# Side-chain replacements in a nanobody against an Hpt domain-containing protein

The target was an Hpt domain-containing protein from Gammaproteobacteria.

Target sequence: MTDRFAQLKLKYTSTFAQKKQDLKSAWENKEMTVLENGLHKLAGSSGGYGFDELSVLCYQAMKLLDGYNPDNSNQLTEVLTQIFAILEKG

Starting nanobody, numbered sequentially along the chain: QVQLVESGGGLVQAGGSLRLSCAASGSTSSIIIIGWYRQAPGKQRELVAAIVRVGLTYYADSVKGRFTISRDNAKNTVYLQMNSLKPGDTAVYYCNLMELEGDTYVRYWGQGTQVTVSS

Modelled complex:
């Protein structure tokens, strides 16, 4: 169990750089459906690998994106920046 | 450096209420997320409730509708109001704070406070 789970977790975190780039590109290009789908996948998977904070932040980013408007854009940007920081550091 | 001090734990009968407090001291200007975890004997520590910097909240399914997390902006204090307590809520409750320091995230943990719910 521990060897297999440790290998799965390592493989999971090895994708963080690509996940960060995909989410960041989607946000910069305002591809909101792509961004939401990526956040959903990350929210759903990250808690199982012990990344509870990442999962919570992704869920909150999805909530902000669902009601996105100019009034909440600073909040969404802040949450996304925090997600990117976690993905960069693993 | 951040120091977290929990209080408000104790023994309570099922159906009762407790309010946990977590006072943070030190620099807290870059909080990402602050929340409460719990750990029952022989079980893994689990996230119970959290509040992110922008004010949005999260609750584990097992506590939704019974627990409420809140923050006092002036006191750097986070509360967990626990209502309708069940014996299954018995655990050590830990305050946890994650913040960004420079380009690195850091986690701080309190020492924990025991909550015991008797039937």
């Amino acid at each position: 169990m521990t060897d297999r789970f440790a290998q799965l977790k390592l493989k999971y975190t090895s994708t963080f750089a690509q996940k960060k780039q995909d989410l960041k590109s989607a946000w910069e290009n305002k591809e909101m459906t792509v961004l939401e789908n990526g956040l959903h996948k990350l929210a759903g998977s990250s808690g199982g690998y012990g990344f509870d904070e990442l999962s919570v932040l992704c869920y909150q980013a999805m909530k902000l994106l669902d009601g996105y408007n100019p009034d909440n854009s600073n909040q969404l940007t802040e949450v996304l920046t925090q997600i990117f920081a976690i993905l960069e550091k693993g | 450096q951040v120091q977290l001090v929990e209080s408000g734990g104790g023994l309570v009968q099922a159906g009762g209420s407790l309010r946990l407090s977590c006072a943070a001291s030190g620099s807290t200007s870059s909080i990402i997320i602050i929340g409460w975890y719990r750990q029952a004997p022989g079980k893994q520590r689990e996230l119970v409730a959290a509040i992110v910097r922008v004010g949005l909240t999260y609750y584990a399914d097992s506590v939704k509708g019974r627990f409420t997390i809140s923050r006092d902006n002036a006191k750097n204090t986070v509360y967990l109001q626990m209502n309708s307590l069940k014996p299954g809520d018995t655990a050590v409750y830990y305050c946890n704070l994650m913040e960004l320091e420079g380009d690195t995230y850091v986690r701080y943990w309190g020492q924990g406070t025991q909550v015991t719910v008797s039937s």

All structures and effects on binding were computed predictions rather than measurements.

## CDR3 position 98 and CDR1 position 32

With M98→F, the binder was predicted to hold the target more firmly. Both side chains lay against target E53 and I86, and the rigid ring may have fitted that surface better. Hydrogen bonds also appeared from binder Y37, the V54 backbone and Y105 to target D52, Q75 and Q82, respectively. This candidate became the parent, the design on which further replacements were made.

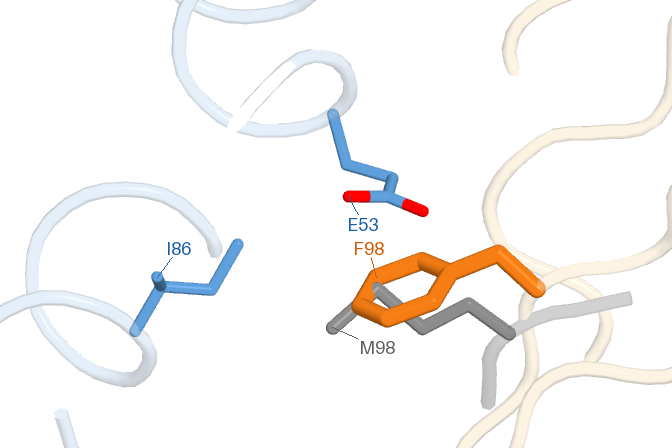
M98→F beside target E53 and I86, with the old side chain in gray, the new one in orange and target residues in blue. Dashes in these pictures mark polar contacts in a single prediction; the text goes by what most predictions agree on, which may be fewer bonds.

In the I32→N candidate, the modelled hold on the target was far weaker. Binder I32 had rested against target L57 and Q82, whereas the asparagine variant could not be placed reliably. A polar amide probably suited this partly hydrophobic site poorly, and isoleucine was retained.

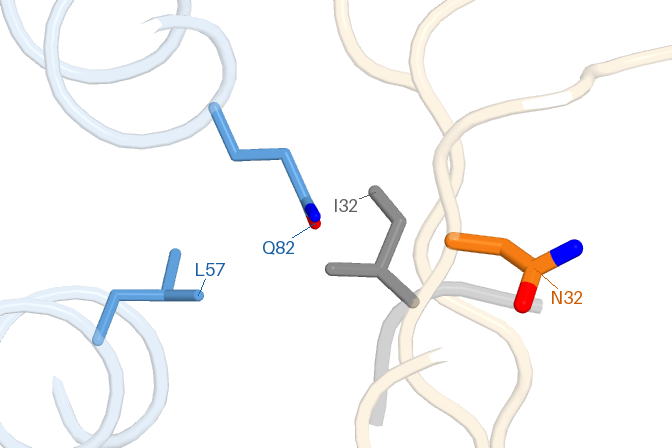
I32→N with target L57 and Q82.

The model estimated that F98→Y diminished binding. Tyrosine met target E53 and I86 just as phenylalanine had, so the contacts did not explain the loss. One possibility was the cost of partly burying the added hydroxyl. The parent kept F98.

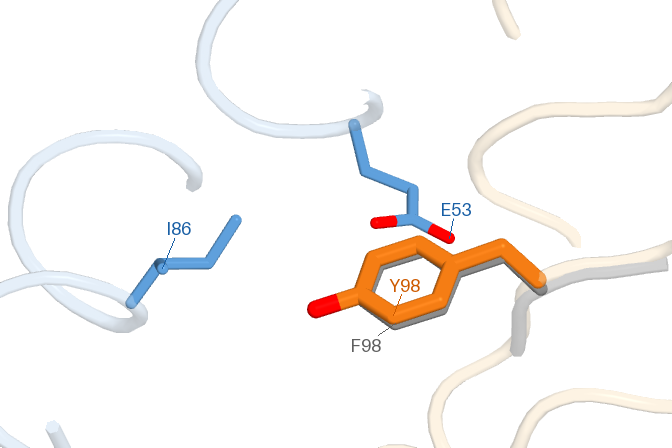
F98→Y with target E53 and I86.

Compared with the parent, F98→L was predicted to reduce affinity sharply, and it was discarded. No dependable binding geometry emerged once the ring against target E53 and I86 was gone. Hydrophobicity alone therefore seemed insufficient, perhaps because branched leucine lacks the reach of phenylalanine or methionine.

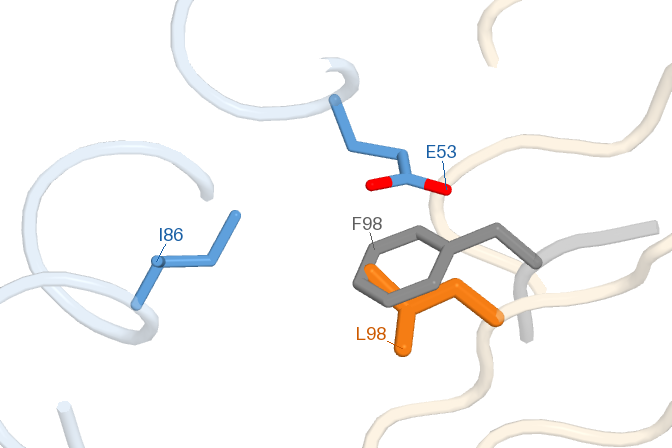
F98→L with target E53 and I86.

## CDR2 position 52

Predicted affinity after V52→P stood below that of the parent, which kept valine. V52 had grazed target V56, L57 and Q60, while proline settled against Q60. New hydrogen bonds joined the binder's L56 backbone to target Q60, and binder Y105 to the backbone of target A85 and I86. However, binder I32 and L56 lost their packing against target Q82 and L64, respectively, and the V54 backbone lost its bond to target Q75. These losses apparently outweighed the gains.

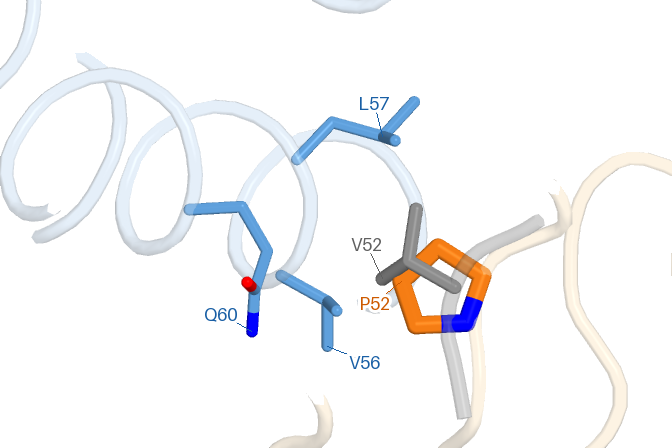
V52→P with target V56, L57 and Q60.

## The CDR3 loop

Applied to the parent, T104→G/Y105→L favored binding in the model. Binder position 104 made no lasting target contact before or after. Leucine preserved the packing of Y105 against target I86 and K89 but gave up its hydrogen bond to Q82. Elsewhere, the binder's I31 backbone bonded to target Q82 and V52 closed onto target L57, while the V54 backbone bond to target Q75 and the packing of R107 against target E53 disappeared. An aliphatic side chain seemed adequate at 105, although neither replacement could be credited separately. Both were carried forward.

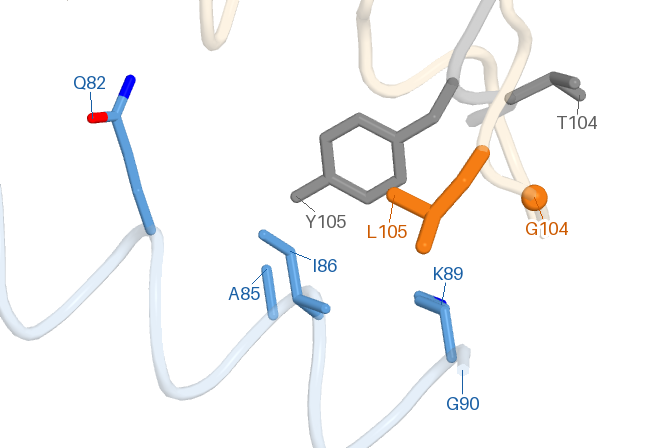
T104→G/Y105→L with target Q82, A85, I86, K89 and G90.

With L100→Q/R107→I, the binder was expected to hold the target far less firmly. In the parent, L100 lay against target K89 and R107 formed a salt bridge with target E53. The candidate had no reliable placement and was dropped. Losing the positive charge, making position 100 polar, or both could have been responsible.

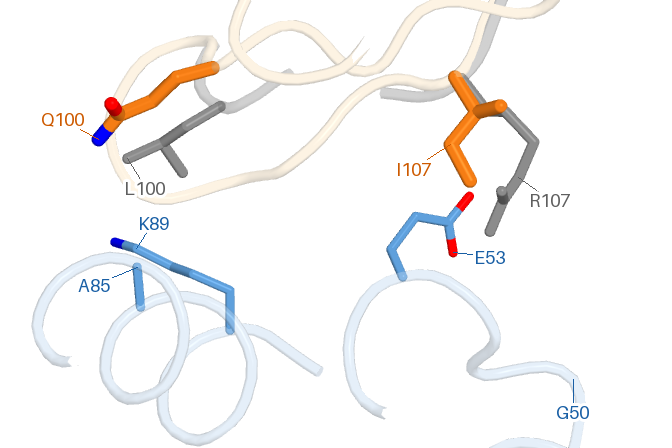
L100→Q/R107→I, laid onto the parent's pose, with target G50, E53, A85 and K89.

In the E101→G candidate, the computed hold on the target was essentially unchanged. Neither glutamate nor glycine touched the target consistently, which probably explained the indifference to losing a charged side chain. The parent retained E101.

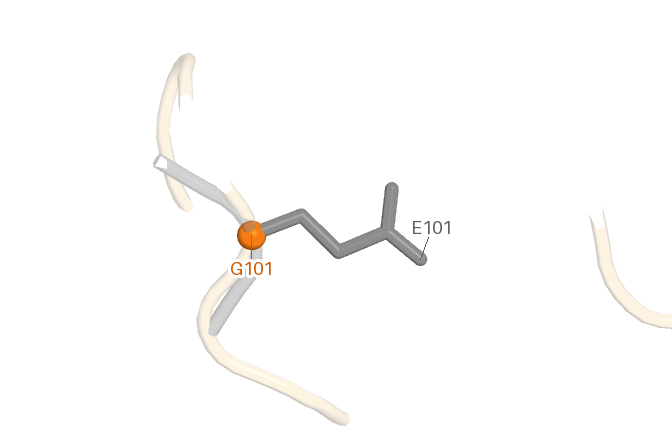
E101→G, with no target residue close enough to be drawn.

## Contacts along the target helix from E78 to K89

The model estimated that R53→Q/F98→G greatly diminished binding, and the pair was not kept. Binder R53 had packed against target E78 and formed a salt bridge with it; glutamine instead contacted target Q82 and hydrogen-bonded there. Glycine at 98 offered nothing in place of the ring against target E53 and I86. Binder Y37 gained packing against target D52, but binder I31, V54 and L105 lost contacts with target Q82, Q75 and I86, respectively. The cost of breaking the salt bridge could not be separated from that of removing the ring.

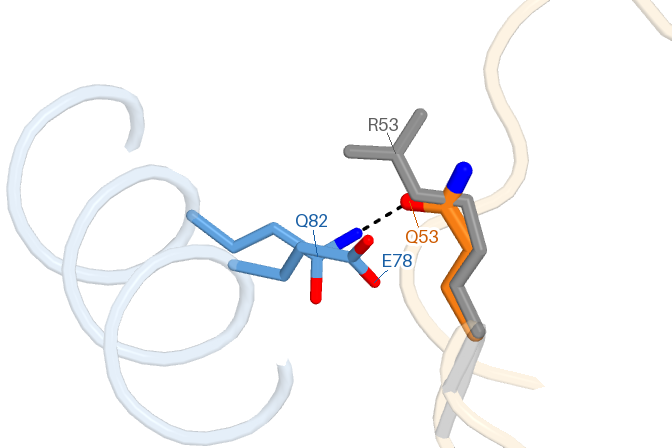
R53→Q with target E78 and Q82.

F98→G alone was predicted to reduce affinity severely relative to the parent. Without a side chain to cover target E53 and I86, the binder found no convincing position. This replacement could thus have accounted for the preceding result, though that did not show R53→Q to be harmless. F98 stayed.

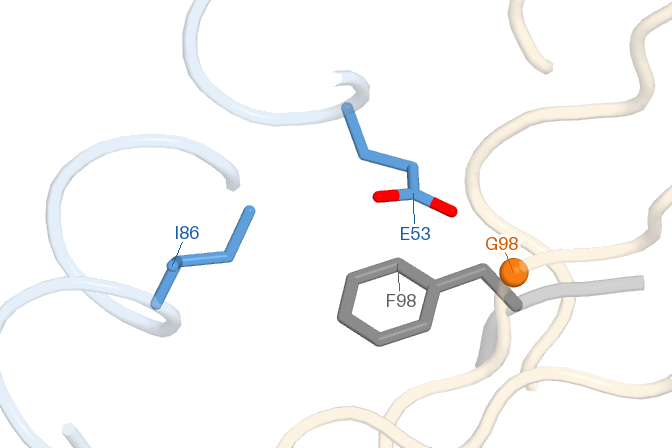
F98→G with target E53 and I86.

Computed affinity after I32→N, now made in the parent carrying G104 and L105, stood far below that parent's. Here I32 had packed against target Q82 and I86, and asparagine again left the complex poorly defined. The repeat supported a preference for a nonpolar residue at 32, and the parent was unchanged.

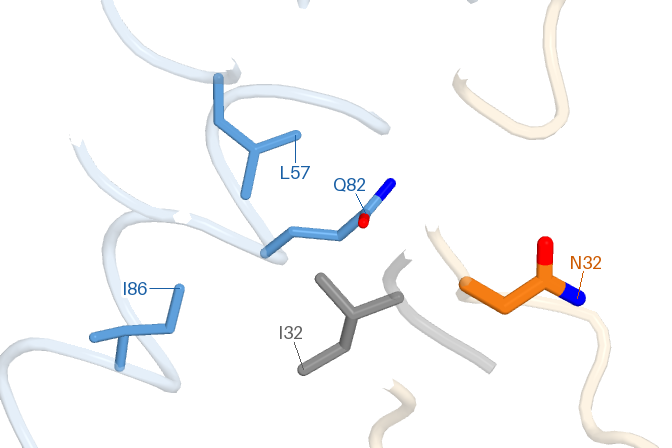
I32→N with target L57, Q82 and I86.

Applied to the parent, L100→I was predicted to favor binding. Both isomers lay against target K89, whose methylene groups can offer a nonpolar surface. The only contact change was the loss of the bond between the binder's I31 backbone and target Q82, which did not explain the gain. This candidate became the parent.

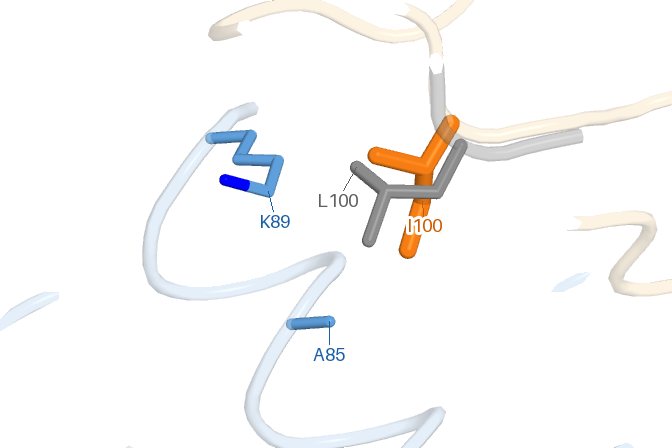
L100→I with target A85 and K89.

## CDR1 and CDR3 around target E53

With I32→A/I33→M/R107→K, the modelled binder held the target about as firmly as the parent, which was retained. Alanine only brushed target Q82, where I32 had covered Q82 and I86. Methionine kept the contacts of I33 with target E53 and V56. Lysine preserved the salt bridge to target E53 but lost arginine's hydrogen bond to the target's G50 backbone. New packing of binder V54 against target V79, and of binder I100 against target Q82 and A85, may have compensated.

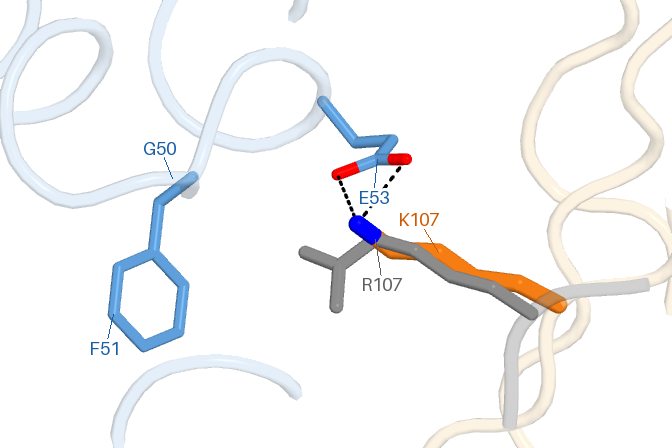
R107→K, from the triple replacement, with target G50, F51 and E53.

In the candidate with only R107→K, the predicted hold was weaker. The salt bridge to target E53 again survived and the bond to the G50 backbone was again lost, although binder Y37 gained a hydrogen bond to E53. Arginine's broad guanidinium group could apparently serve both partners at once, and it was kept. By implication, I32→A/I33→M had together offset this cost in the preceding candidate.

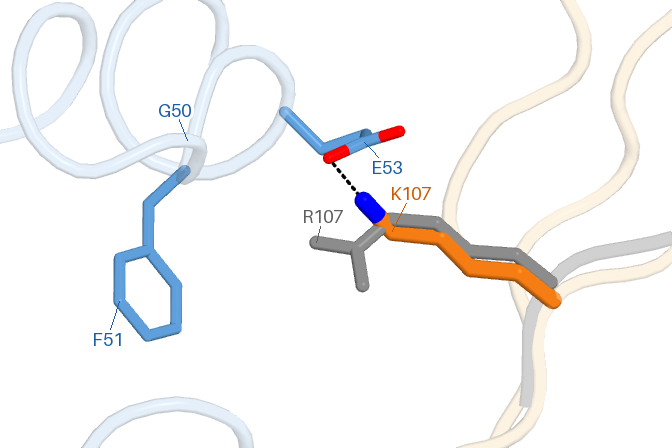
R107→K with target G50, F51 and E53.

The model estimated that I32→Y/F98→T strongly diminished binding. The parent's I32 and F98 shared target I86 and also touched Q82 and E53, respectively. The candidate gave no trustworthy complex and was set aside. Tyrosine may have crowded position 32, or threonine may have been too short and polar at 98.

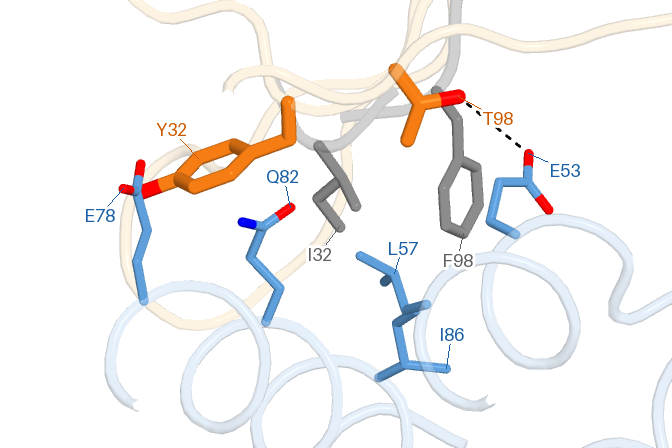
I32→Y/F98→T with target E53, L57, E78, Q82 and I86.

## CDR2 and position 98

V52→P, repeated in the current parent, was predicted to roughly preserve affinity. Valine's packing against target L57 gave way to light contact with V56 and L57. Binder L56 gained a backbone hydrogen bond to target Q60 and lost its packing against target L64, possibly an even trade. The effect of proline thus seemed to depend on the surrounding sequence. It was not adopted.

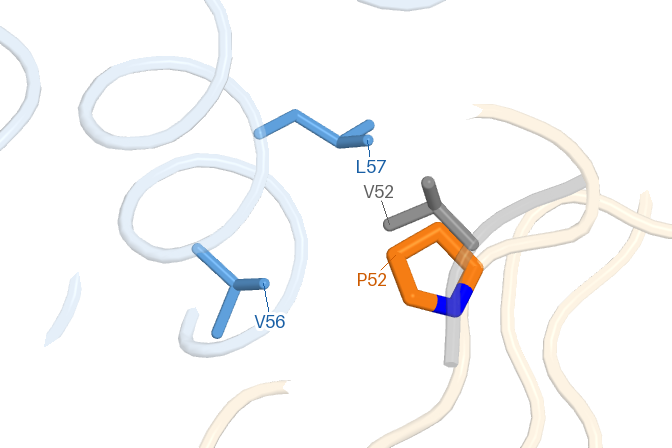
V52→P with target V56 and L57.

Modelled affinity after F98→Y again stood below that of the parent. Packing against target E53 and I86 persisted, and binder Y37 gained a hydrogen bond to E53, so the contacts offered no clear cause. The hydroxyl had now been disfavored in two backgrounds, and the candidate was dropped.

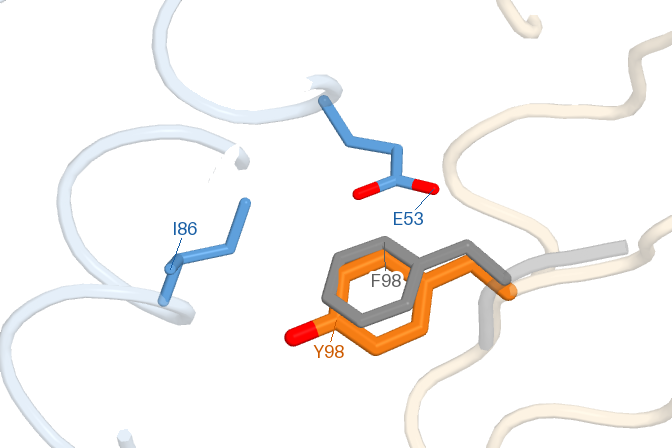
F98→Y with target E53 and I86.

Applied to the parent, V52→L/V54→I/F98→M favored predicted binding, and all three replacements were carried forward. Leucine at 52 reached target Q60 as well as L57. Isoleucine at 54 spread across target Q75, E78 and V79, where valine had met only E78. Methionine maintained the packing against target E53 and I86. In the binder's framework, L47 came against target D52 as Y37 lost its hydrogen bond to that residue. Fuller packing by the larger CDR2 side chains was a plausible cause, but no replacement was isolated in this parent.

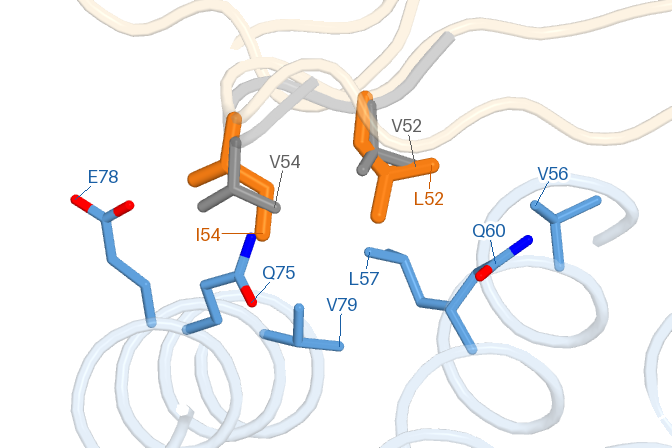
V52→L/V54→I with target V56, L57, Q60, Q75, E78 and V79.

## CDR1 positions 31 and 32

With I31→L/I32→F, the binder was predicted to hold the target much less firmly. Leucine lost the faint contact of I31 with target Q82. Phenylalanine, despite its size, merely skimmed Q82, whereas I32 had packed against both Q82 and I86. Binder I33 also shifted from target V56 to L57. The ring may have fitted poorly and displaced the loop, though a contribution from L31 could not be excluded. The parent was retained.

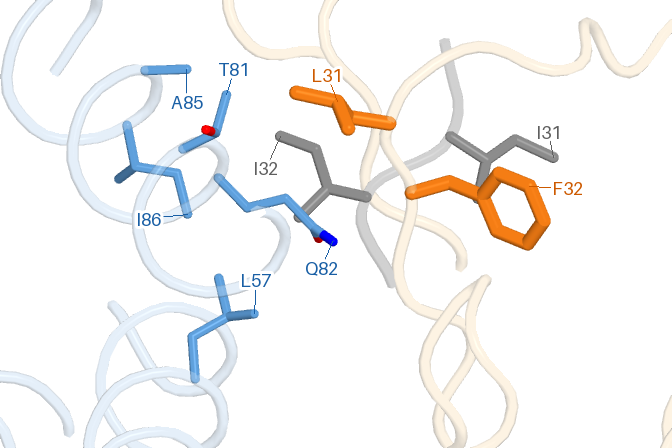
I31→L/I32→F with target L57, T81, Q82, A85 and I86.

## The whole interface

The best design differed from the start by V52→L/V54→I/L100→I/T104→G/Y105→L, with position 98 restored to methionine. Its predicted binding was far better than that of the starting nanobody, and its interface was modelled with confidence.

Final sequence: QVQLVESGGGLVQAGGSLRLSCAASGSTSSIIIIGWYRQAPGKQRELVAAILRIGLTYYADSVKGRFTISRDNAKNTVYLQMNSLKPGDTAVYYCNLMEIEGDGLVRYWGQGTQVTVSS

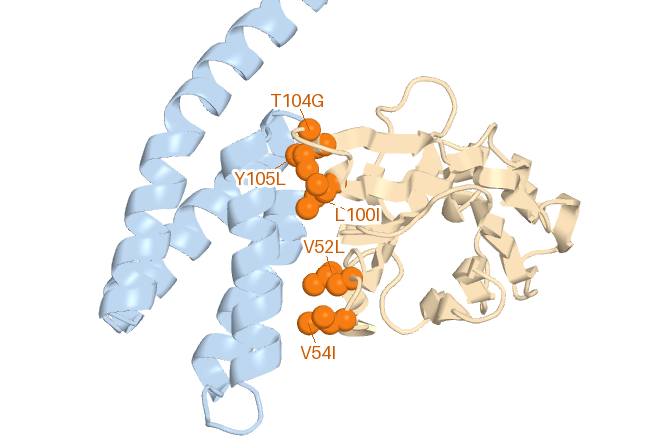
The final complex, with the target in pale blue, the binder in pale orange and side chains that differ from the start as orange spheres.

The predictions favored nonpolar side chains fitted closely to the target's helices. Binder position 98 needed phenylalanine or methionine against target E53 and I86. Position 32 suited isoleucine against target Q82 and I86, with alanine tolerated in one combination. Binder I100 was preferred to leucine beside target K89. As parts of combined replacements, binder L52 was favored against target L57 and Q60, I54 against target Q75, E78 and V79, and L105 against target I86 and K89.

Among polar contacts, the predictions favored binder R107, which engaged both target E53 and the G50 backbone. The best design also kept the salt bridge from binder R53 to target E78, although its value was never tested alone. The replacements to avoid were leucine, glycine or tyrosine at 98, asparagine at 32, and lysine on its own at 107. Proline at 52 brought no predicted benefit, and combinations that put an aromatic ring at 32 or removed the charge at 107 were strongly disfavored.